Reading an antibody Fv against a bacterial lipocalin-like protein, one swap at a time

The target is a lipocalin-like domain-containing protein from bacteria.

Target sequence: MKARAAIIATSSTMMLLSCSTASPPPNQVVGTWRMVSATIERGETARPAYGERPSGLLTFTPEMRYVEVLTDSTIAPFRSEVRGEGTDAENRAAMAGSIGMFGTYTVDENGEFSTNRVEGATFPNWIGDVRTRDELRITVDGDRMTENFTRPDGTSIQIIFERVRNS

Starting antibody, with VH and VL each numbered sequentially from its first residue: VH: QVQLVQSGAEVKKPGASVKVSCKASGYTDEFAKLHWVRQAPGQGLEWMGETSPYNGVTTYNEKFKGKATMTRDTSTSTAYMELSSLRSEDTAVYYCTILVKGPVSKGYWGQGTLVTVSS VL: DIVMTQTPLSLSVTPGQPASISCRSSQSLFADFDFGKLEWYLQKPGQSPKLLIYKVPKRASGVPDRFSGSGSGTGFTLKISRVEAEDVGVYYCFQSFSSPKTFGGGTKLEIK

Modelled complex:
């Protein structure tokens, strides 16, 4: 009588591998991001949204808050050293070429950006605004973040950010 | 639940003034602006202006500058609109409202306050 | 000021039939970073206005899906796919893009 020892190589052995427990990061956007480029496109035309030398930072905190300052770094300094005493042309250039704002944000169950709310802004008309993913789409791929605004008329506004690493 | 409750109807003579109140209950958004809208009898809606709750800054429709004064008391969550030098054409329903800012903000309207100006 | 022109001034519709209301602005309601600030309201008889559509084409919470908004630039449309008796009232478009904020003149919807 041949006795064969049965070696139990079952799906149970595969089940022991389920203990690999690295969780995905709960928040993909957290961190500090430096603006690299900002482009407005409509049809065949494209122009920079913050000039040829965009400069800005966007920070998302773990406390679900954000702050950003985005500028065209080529805007000329004001002639007066007293803030608020610019000419109409100086004030217009500064307001059109820069924005500062802060507030709260949310992410979805996958850690992707979902909404933000503007609590304060250098353009006061935006205070209280809520933006959602279908209006303001933010995607992260490693150290690159892409922000897209798409209007119903087909205008696309894209801002590219790179993650700022501690040195 | 956010609810806007306005003061009751007023009857005034020409030349008088009136102050309409709008109290928010359940309202917690310190950055939401409060707007005033009027509707004359049988007429459409007309935006009069807005007051920021954060800093009290008011933006008036130019048509109502000098006629309307919009203020708020954050300690009681109440906004006010005063109409001065009333004339018969100021007869209207006056609404306070918080306009929609996004999907979590539904927009809210007061029940309206009828102001009647008659001699 | 941005003038909002609504057409038609009134509309008489058989229940179950579609309705369409147009709103045209005297200036574009879009800018580079603006997400659209055009809304539609329904004011039923004796009531405060109620929001139907905000940031065209978004539908407000609790509004039936038979209501839809569309448009961009200067031309906007509110459509009701199947009119019901409860839809009676005056419809207003509203722009909050530029001060002073302005309403359209209104469109009265009646049931035949």
């Amino acid at each position: 009588m041949k006795a064969r020892a049965a070696i139990i190589a079952t799906s149970s052995t595969m089940m022991l591998l389920s203990c690999s427990t690295a969780s995905p990061p709960p928040n993909q956007v957290v961190g500090t991001w430096r603006m690299v480029s900002a482009t407005i496109e409509r049809g065949e035309t494209a122009r920079p949204a913050y000039g040829e030398r965009p400069s800005g930072l966007l920070t998302f905190t773990p406390e679900m808050r954000y702050v950003e300052v985005l500028t065209d770094s080529t805007i000329a300094p004001f002639r007066s050293e007293v803030r608020g005493e610019g000419t109409d042309a100086e004030n217009r250039a500064a307001m059109a070429g820069s924005i500062g704002m802060f507030g709260t944000y949310t992410v979805d169950e996958n850690g992707e950006f979902s909404t933000n709310r503007v609590e304060g802004a250098t353009f006061p008309n935006w205070i209280g605004d809520v933006r959602t993913r279908d209006e303001l789409r933010i995607t992260v791929d490693g150290d690159r973040m892409t922000e897209n605004f798409t209007r119903p008329d087909g205008t696309s506004i894209q801002i590219i950010f790179e993650r700022v690493r501690n040195s | 639940q956010v609810q806007l409750v306005q003061s009751g109807a007023e009857v005034k003579k020409p030349g008088a003034s009136v102050k309409v109140s709008c109290k928010a209950s359940g309202y917690t958004d310190e950055f939401a602006k409060l707007h005033w809208v009027r509707q004359a009898p049988g007429q459409g809606l007309e935006w009069m202006g807005e007051t920021s709750p954060y800093n009290g800054v008011t933006t008036y429709n130019e048509k109502f500058k000098g006629k309307a004064t919009m203020t708020r008391d954050t300690s009681t969550s109440t906004a006010y609109m005063e109409l001065s030098s009333l004339r018969s054409e100021d007869t209207a329903v006056y609404y306070c409202t918080i306009l929609v800012k996004g999907p979590v903000s539904k927009g809210y309207w007061g029940q309206g306050t009828l102001v009647t100006v008659s001699s | 000021d941005i003038v909002m022109t609504q057409t038609p001034l009134s509309l008489s519709v058989t229940p179950g039939q579609p309705a369409s209301i147009s709103c045209r602005s005297s200036q574009s309601l879009f800018a580079d970073f603006d997400f659209g600030k055009l809304e539609w309201y329904l004011q039923k008889p004796g009531q405060s206005p109620k929001l139907l559509i905000y940031k065209v084409p978004k539908r407000a919470s609790g509004v039936p899906d038979r209501f839809s908004g569309s448009g961009s630039g200067t031309g906007f449309t509110l459509k009701i796919s199947r009119v019901e008796a409860e839809d009676v009232g005056v419809y207003y478009c509203f722009q909050s893009f530029s001060s002073p904020k302005t309403f359209g003149g209104g469109t009265k919807l009646e049931i035949k």

All the structures and binding changes described here are computed by a model; none has been observed in an experiment.

Start with the first light-chain loop, CDR-L1. The starting design is the baseline, and the model does not place it reliably on the target, so no contacts of VL F33 can be read. What would F33M do, trading an aromatic ring for a flexible, sulfur-containing chain?

Result: the variant is predicted to destabilize the complex. M33 has no reliable placement either, so the contacts cannot explain the drop. One possibility is that this position favors an aromatic side chain. The baseline keeps F33.

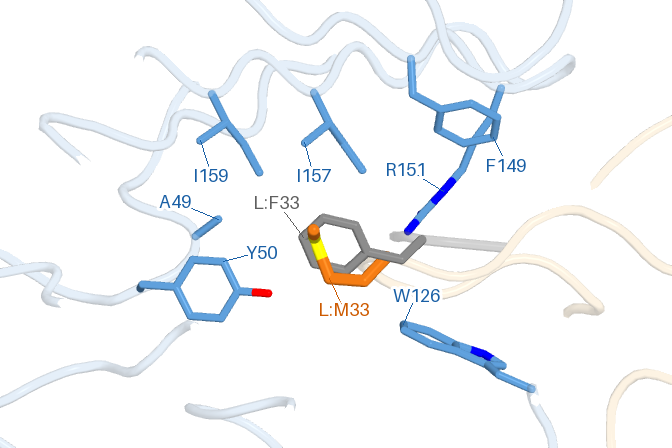
VL F33M, with the old side chain gray, the new one orange and the target's residues, among them W126, F149 and I159, blue. Throughout, dashed lines are the polar contacts of just the one model drawn; the text follows the consensus of the predictions, so the two can differ.

One residue along in CDR-L1 is VL D34, a small acid whose contacts are equally unreadable in the baseline. How does D34T fare, which removes the negative charge but keeps a small, polar side chain?

Result: the predicted effect is strongly positive, and T34 joins the baseline. The model now gives a pose that can be read, with T34 lightly brushing the target's W126 and R151. Such slight contact hardly accounts for so large a gain, though a small uncharged group may sit more easily beside the tryptophan than an acid does.

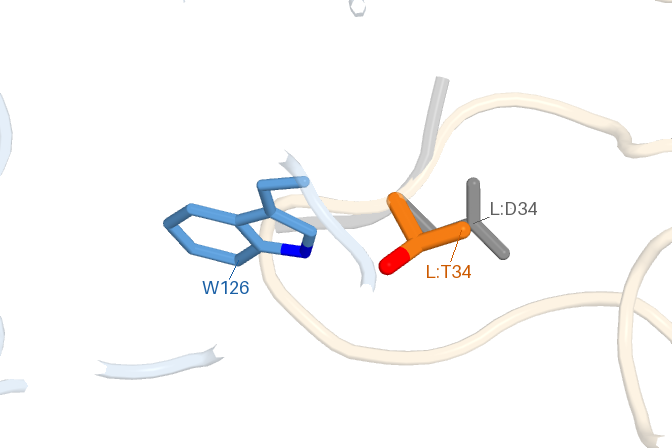
VL D34T beside the target's W126.

With a readable pose, VL K37, also in CDR-L1, is seen in a salt bridge with the target's D129. Does K37R, which swaps one positive charge for another, change anything?

Result: yes, the variant is a better predicted binder, and R37 is carried forward. The salt bridge with D129 remains. Since the charge is the same, the benefit may come from arginine's larger, flatter charged group, which can interact with more than one partner.

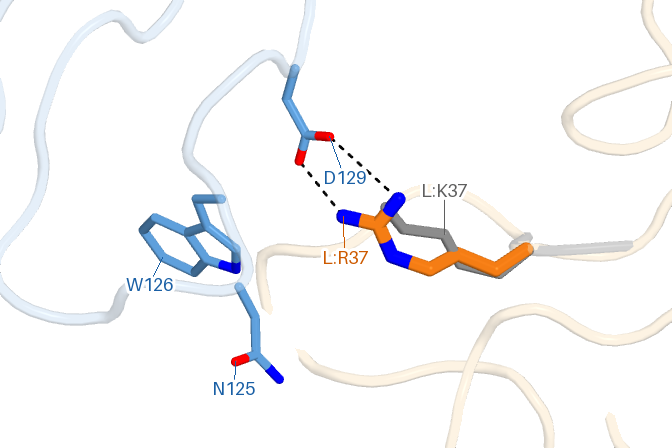
VL K37R near the target's N125, W126 and D129.

Next come two VL swaps together, A31G/K58F. In CDR-L1, A31 makes a hydrogen bond to the target's R151 through its own backbone. In CDR-L2, K58 hydrogen-bonds to the target's T132, forms salt bridges with D134 and E135, and lies against E135. What happens when the first loses its methyl group and the second becomes a ring?

Result: the pair is predicted to destabilize the complex severely, so the baseline stands. G31 keeps the backbone hydrogen bond. F58 still lies against D134 and E135, but it has no charge to offer those acids, a likely part of the loss. Contacts made by VH F31, VH K101 and VL F30 disappear too, and the pairing leaves each swap's share unknown.

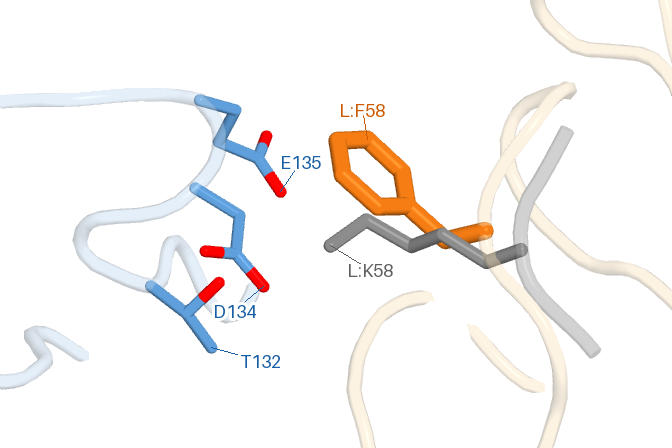
VL K58F near the target's T132, D134 and E135.

The third heavy-chain loop, CDR-H3, places VH P103 in light contact with the target's T115, V130 and T132. Consider VH P103N/VL R37L, which puts a polar amide there and also takes away the positive charge facing D129. Which way does the balance tip?

Result: the predicted effect is negative, and the baseline is unchanged. N103 gains hydrogen bonds to the backbone of V130 and to E135, yet L37 is left without a lasting contact. A greasy leucine cannot replace arginine's salt bridge, which may outweigh the new bonds, but the two effects cannot be separated here.

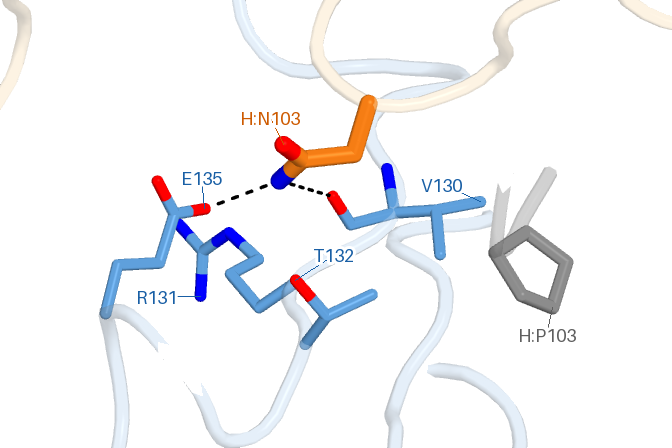
VH P103N near the target's V130, R131, T132 and E135, with the old binder laid onto the new pose.

What if VH P103 changes alone? P103S replaces the rigid ring that grazes T115, V130 and T132 with a small hydroxyl side chain.

Result: this too is a poorer predicted binder, and P103 stays. S103 still grazes T115 and T132 but leaves V130, while VL F35 picks up contact with T150. The contacts shift too little to explain the loss; proline's stiffness, which serine lacks, may matter.

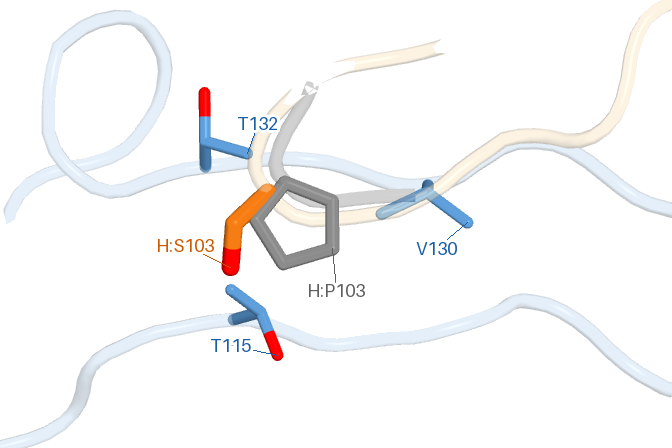
VH P103S near the target's T115, V130 and T132.

The third light-chain loop, CDR-L3, holds VL S99, which has no lasting contact with the target. Would S99V, a greasier side chain of similar size, find something to hold?

Result: the predicted effect is close to nil, and the baseline keeps S99. V99 finds no lasting contact either, which fits a position that lies away from the target.

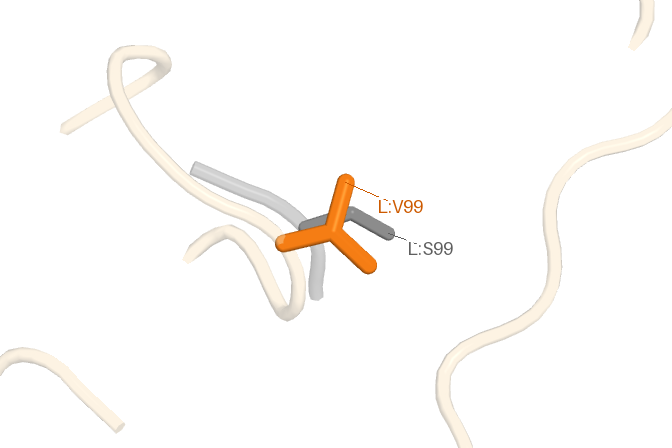
VL S99V, with no target residue close enough to be drawn.

Now VH P103I/VL K58F. The proline grazes T115, V130 and T132; the lysine has its hydrogen bond to T132 and its salt bridges with D134 and E135. Can a bulkier greasy residue in CDR-H3 accompany a ring in CDR-L2?

Result: the variant is predicted to destabilize the complex by a wide margin, and neither swap is kept. I103 rests against T115, F58 touches only D134, and VL F33 gains contact with I159. Losing the lysine's charge beside two acids is again a plausible cause, though I103 may share the blame.

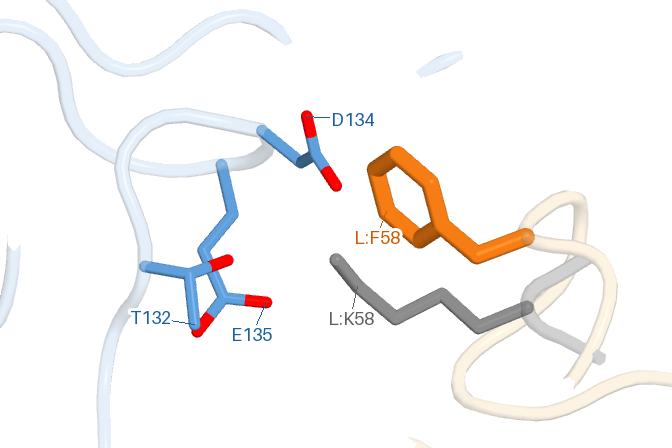
VL K58F near the target's T132, D134 and E135.

Back in CDR-L1, VL F35 lies against the target's E135 and F149, and VL R37 holds its salt bridge with D129. What does F35V/R37N do, shrinking the first and neutralizing the second?

Result: a far poorer predicted binder, so F35 and R37 remain. The model no longer finds a dependable pose, and no new contacts can be read. The variant gives up both an aromatic surface and a positive charge, either of which could be behind the fall.

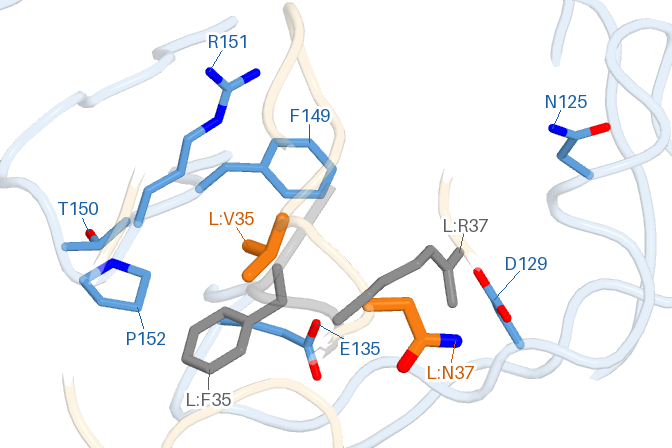
VL F35V/R37N near target residues including D129, E135, F149 and R151.

VL T34, already in the baseline, brushes W126 and R151. How much does so light a contact matter? T34G removes the side chain altogether.

Result: the predicted effect is strongly negative, and T34 stays. G34 grazes F149 and R151, while VH F31 loses its contact with R117 and G128. Glycine has no side chain to fill the space, which may loosen the fit, but the cause of the change at VH F31 is not clear from the contacts.

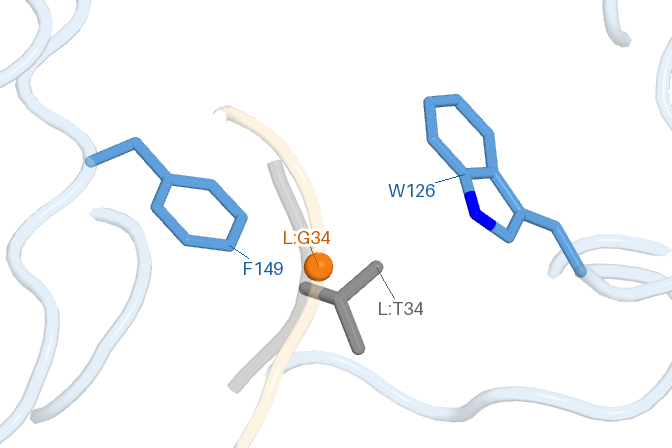
VL T34G near the target's W126 and F149.

VL D32, in the same loop, lies against the target's I40 and forms a salt bridge with R47. Does D32S, still small and polar but uncharged, serve as well?

Result: no, it is predicted to destabilize the complex markedly, and D32 is retained. S32 only skims I40, R47, R151 and I157, and VH F31 loses G128. Serine has no charge to pair with R47, a likely contributor.

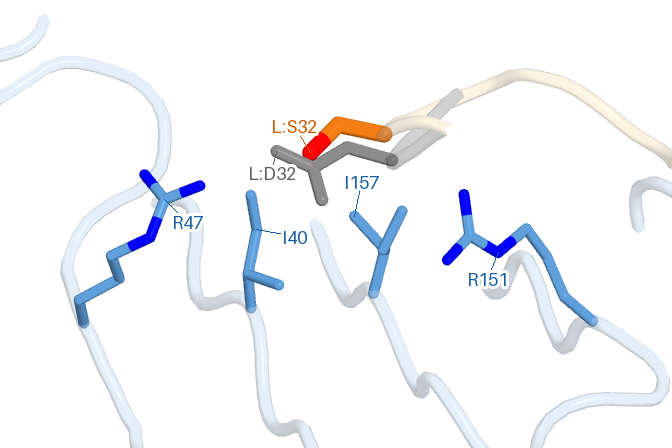
VL D32S near the target's I40, R47, R151 and I157.

The next variant is VL F35H/K58L. F35 lies against E135 and F149, and K58 serves T132, D134 and E135. Can a smaller, more polar ring and an uncharged chain take over?

Result: this is a much poorer predicted binder, and the baseline holds. The pose becomes unreliable, so no contacts can be read for H35 or L58. Leucine cannot form K58's salt bridges, which may be part of the reason; the role of histidine cannot be isolated.

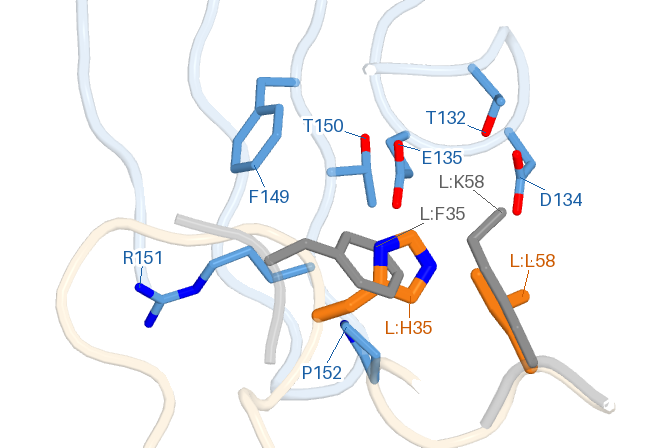
VL F35H/K58L near target residues including T132, D134, E135 and F149, with the variant laid onto the earlier design's pose.

Now one swap in each chain, VH E30K/VL P57L. VH E30, in CDR-H1, has no lasting contact with the target; VL P57, in CDR-L2, grazes P152. What follows from reversing a charge and lengthening a greasy side chain?

Result: the pair is predicted to stabilize the complex, and both swaps enter the baseline. K30 still has no lasting contact, whereas L57 now rests firmly against P152, a sensible match of two nonpolar residues. CDR-L1 shifts as well: F30 reaches D153, F33 reaches I159, and the backbone bond to R151 passes from A31 to D32, which gives up I40 and its salt bridge with R47. The gain belongs to the pair.

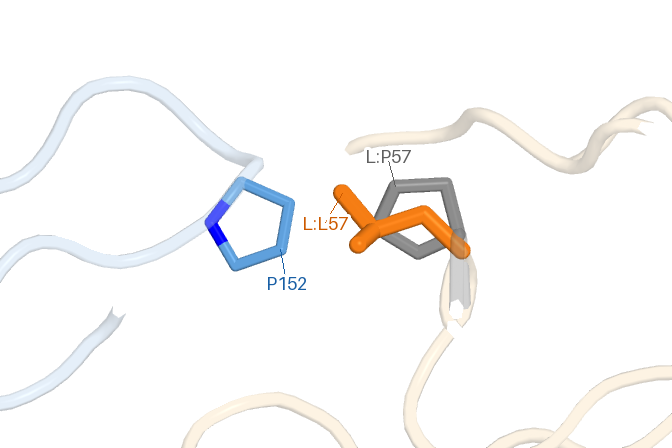
VL P57L beside the target's P152.

Finally, take VH Y54R/V104I. Neither Y54 in CDR-H2 nor V104 in CDR-H3 has a lasting contact in the baseline. Does a long positive chain, or a slightly larger greasy one, add anything?

Result: the variant is predicted to bind about as well as the baseline, so neither swap is adopted. R54 just reaches I127, I104 finds nothing lasting, and VL K55 gains contact with E135. Such marginal contact fits a negligible change.

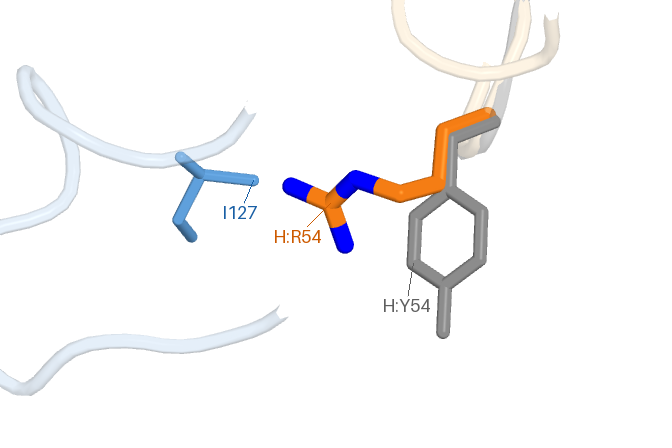
VH Y54R near the target's I127.

The best design overall is therefore the baseline with VL D34T, K37R and P57L and VH E30K, predicted to bind far better than the starting antibody.

Final design: VH: QVQLVQSGAEVKKPGASVKVSCKASGYTDKFAKLHWVRQAPGQGLEWMGETSPYNGVTTYNEKFKGKATMTRDTSTSTAYMELSSLRSEDTAVYYCTILVKGPVSKGYWGQGTLVTVSS VL: DIVMTQTPLSLSVTPGQPASISCRSSQSLFADFTFGRLEWYLQKPGQSPKLLIYKVLKRASGVPDRFSGSGSGTGFTLKISRVEAEDVGVYYCFQSFSSPKTFGGGTKLEIK

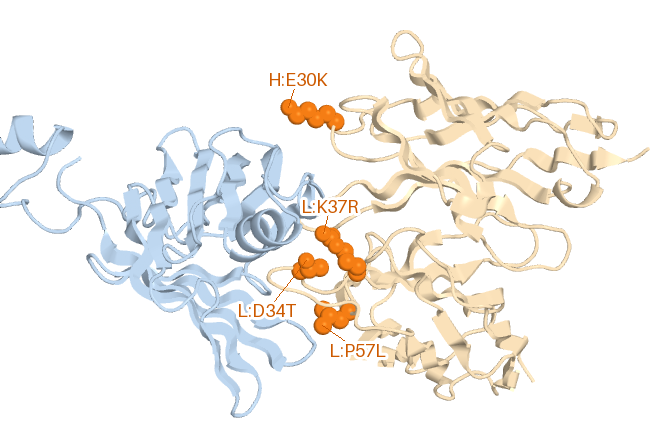
The whole final complex, with the target pale blue, the binder pale orange and the side chains that differ from the start shown as orange spheres.

What does this target want from a binder? The predictions favor a light chain that does most of the work. In CDR-L1, keep phenylalanine at 33 and 35, where the final model sets them against a largely greasy patch including F149; the evidence at 35 comes only from paired swaps. Keep threonine at 34, since both aspartate and glycine score worse in the predictions. Keep aspartate at 32, although its salt bridge with R47 is not essential, being absent from the final model. At 37, arginine is favored over lysine, facing D129.

In CDR-L2, a positive charge at 58 suits D134 and E135: every variant without it fares much worse, though always alongside another swap. Leucine at 57 suits P152, with its credit shared with VH E30K. In VH, proline is favored at 103, while F31, and K101 with its salt bridge to D129, support the final pose but were never swapped. Above all, avoid uncharged side chains where the binder meets the target's acids, and expect little from VL S99 or from the VH Y54R/V104I pair.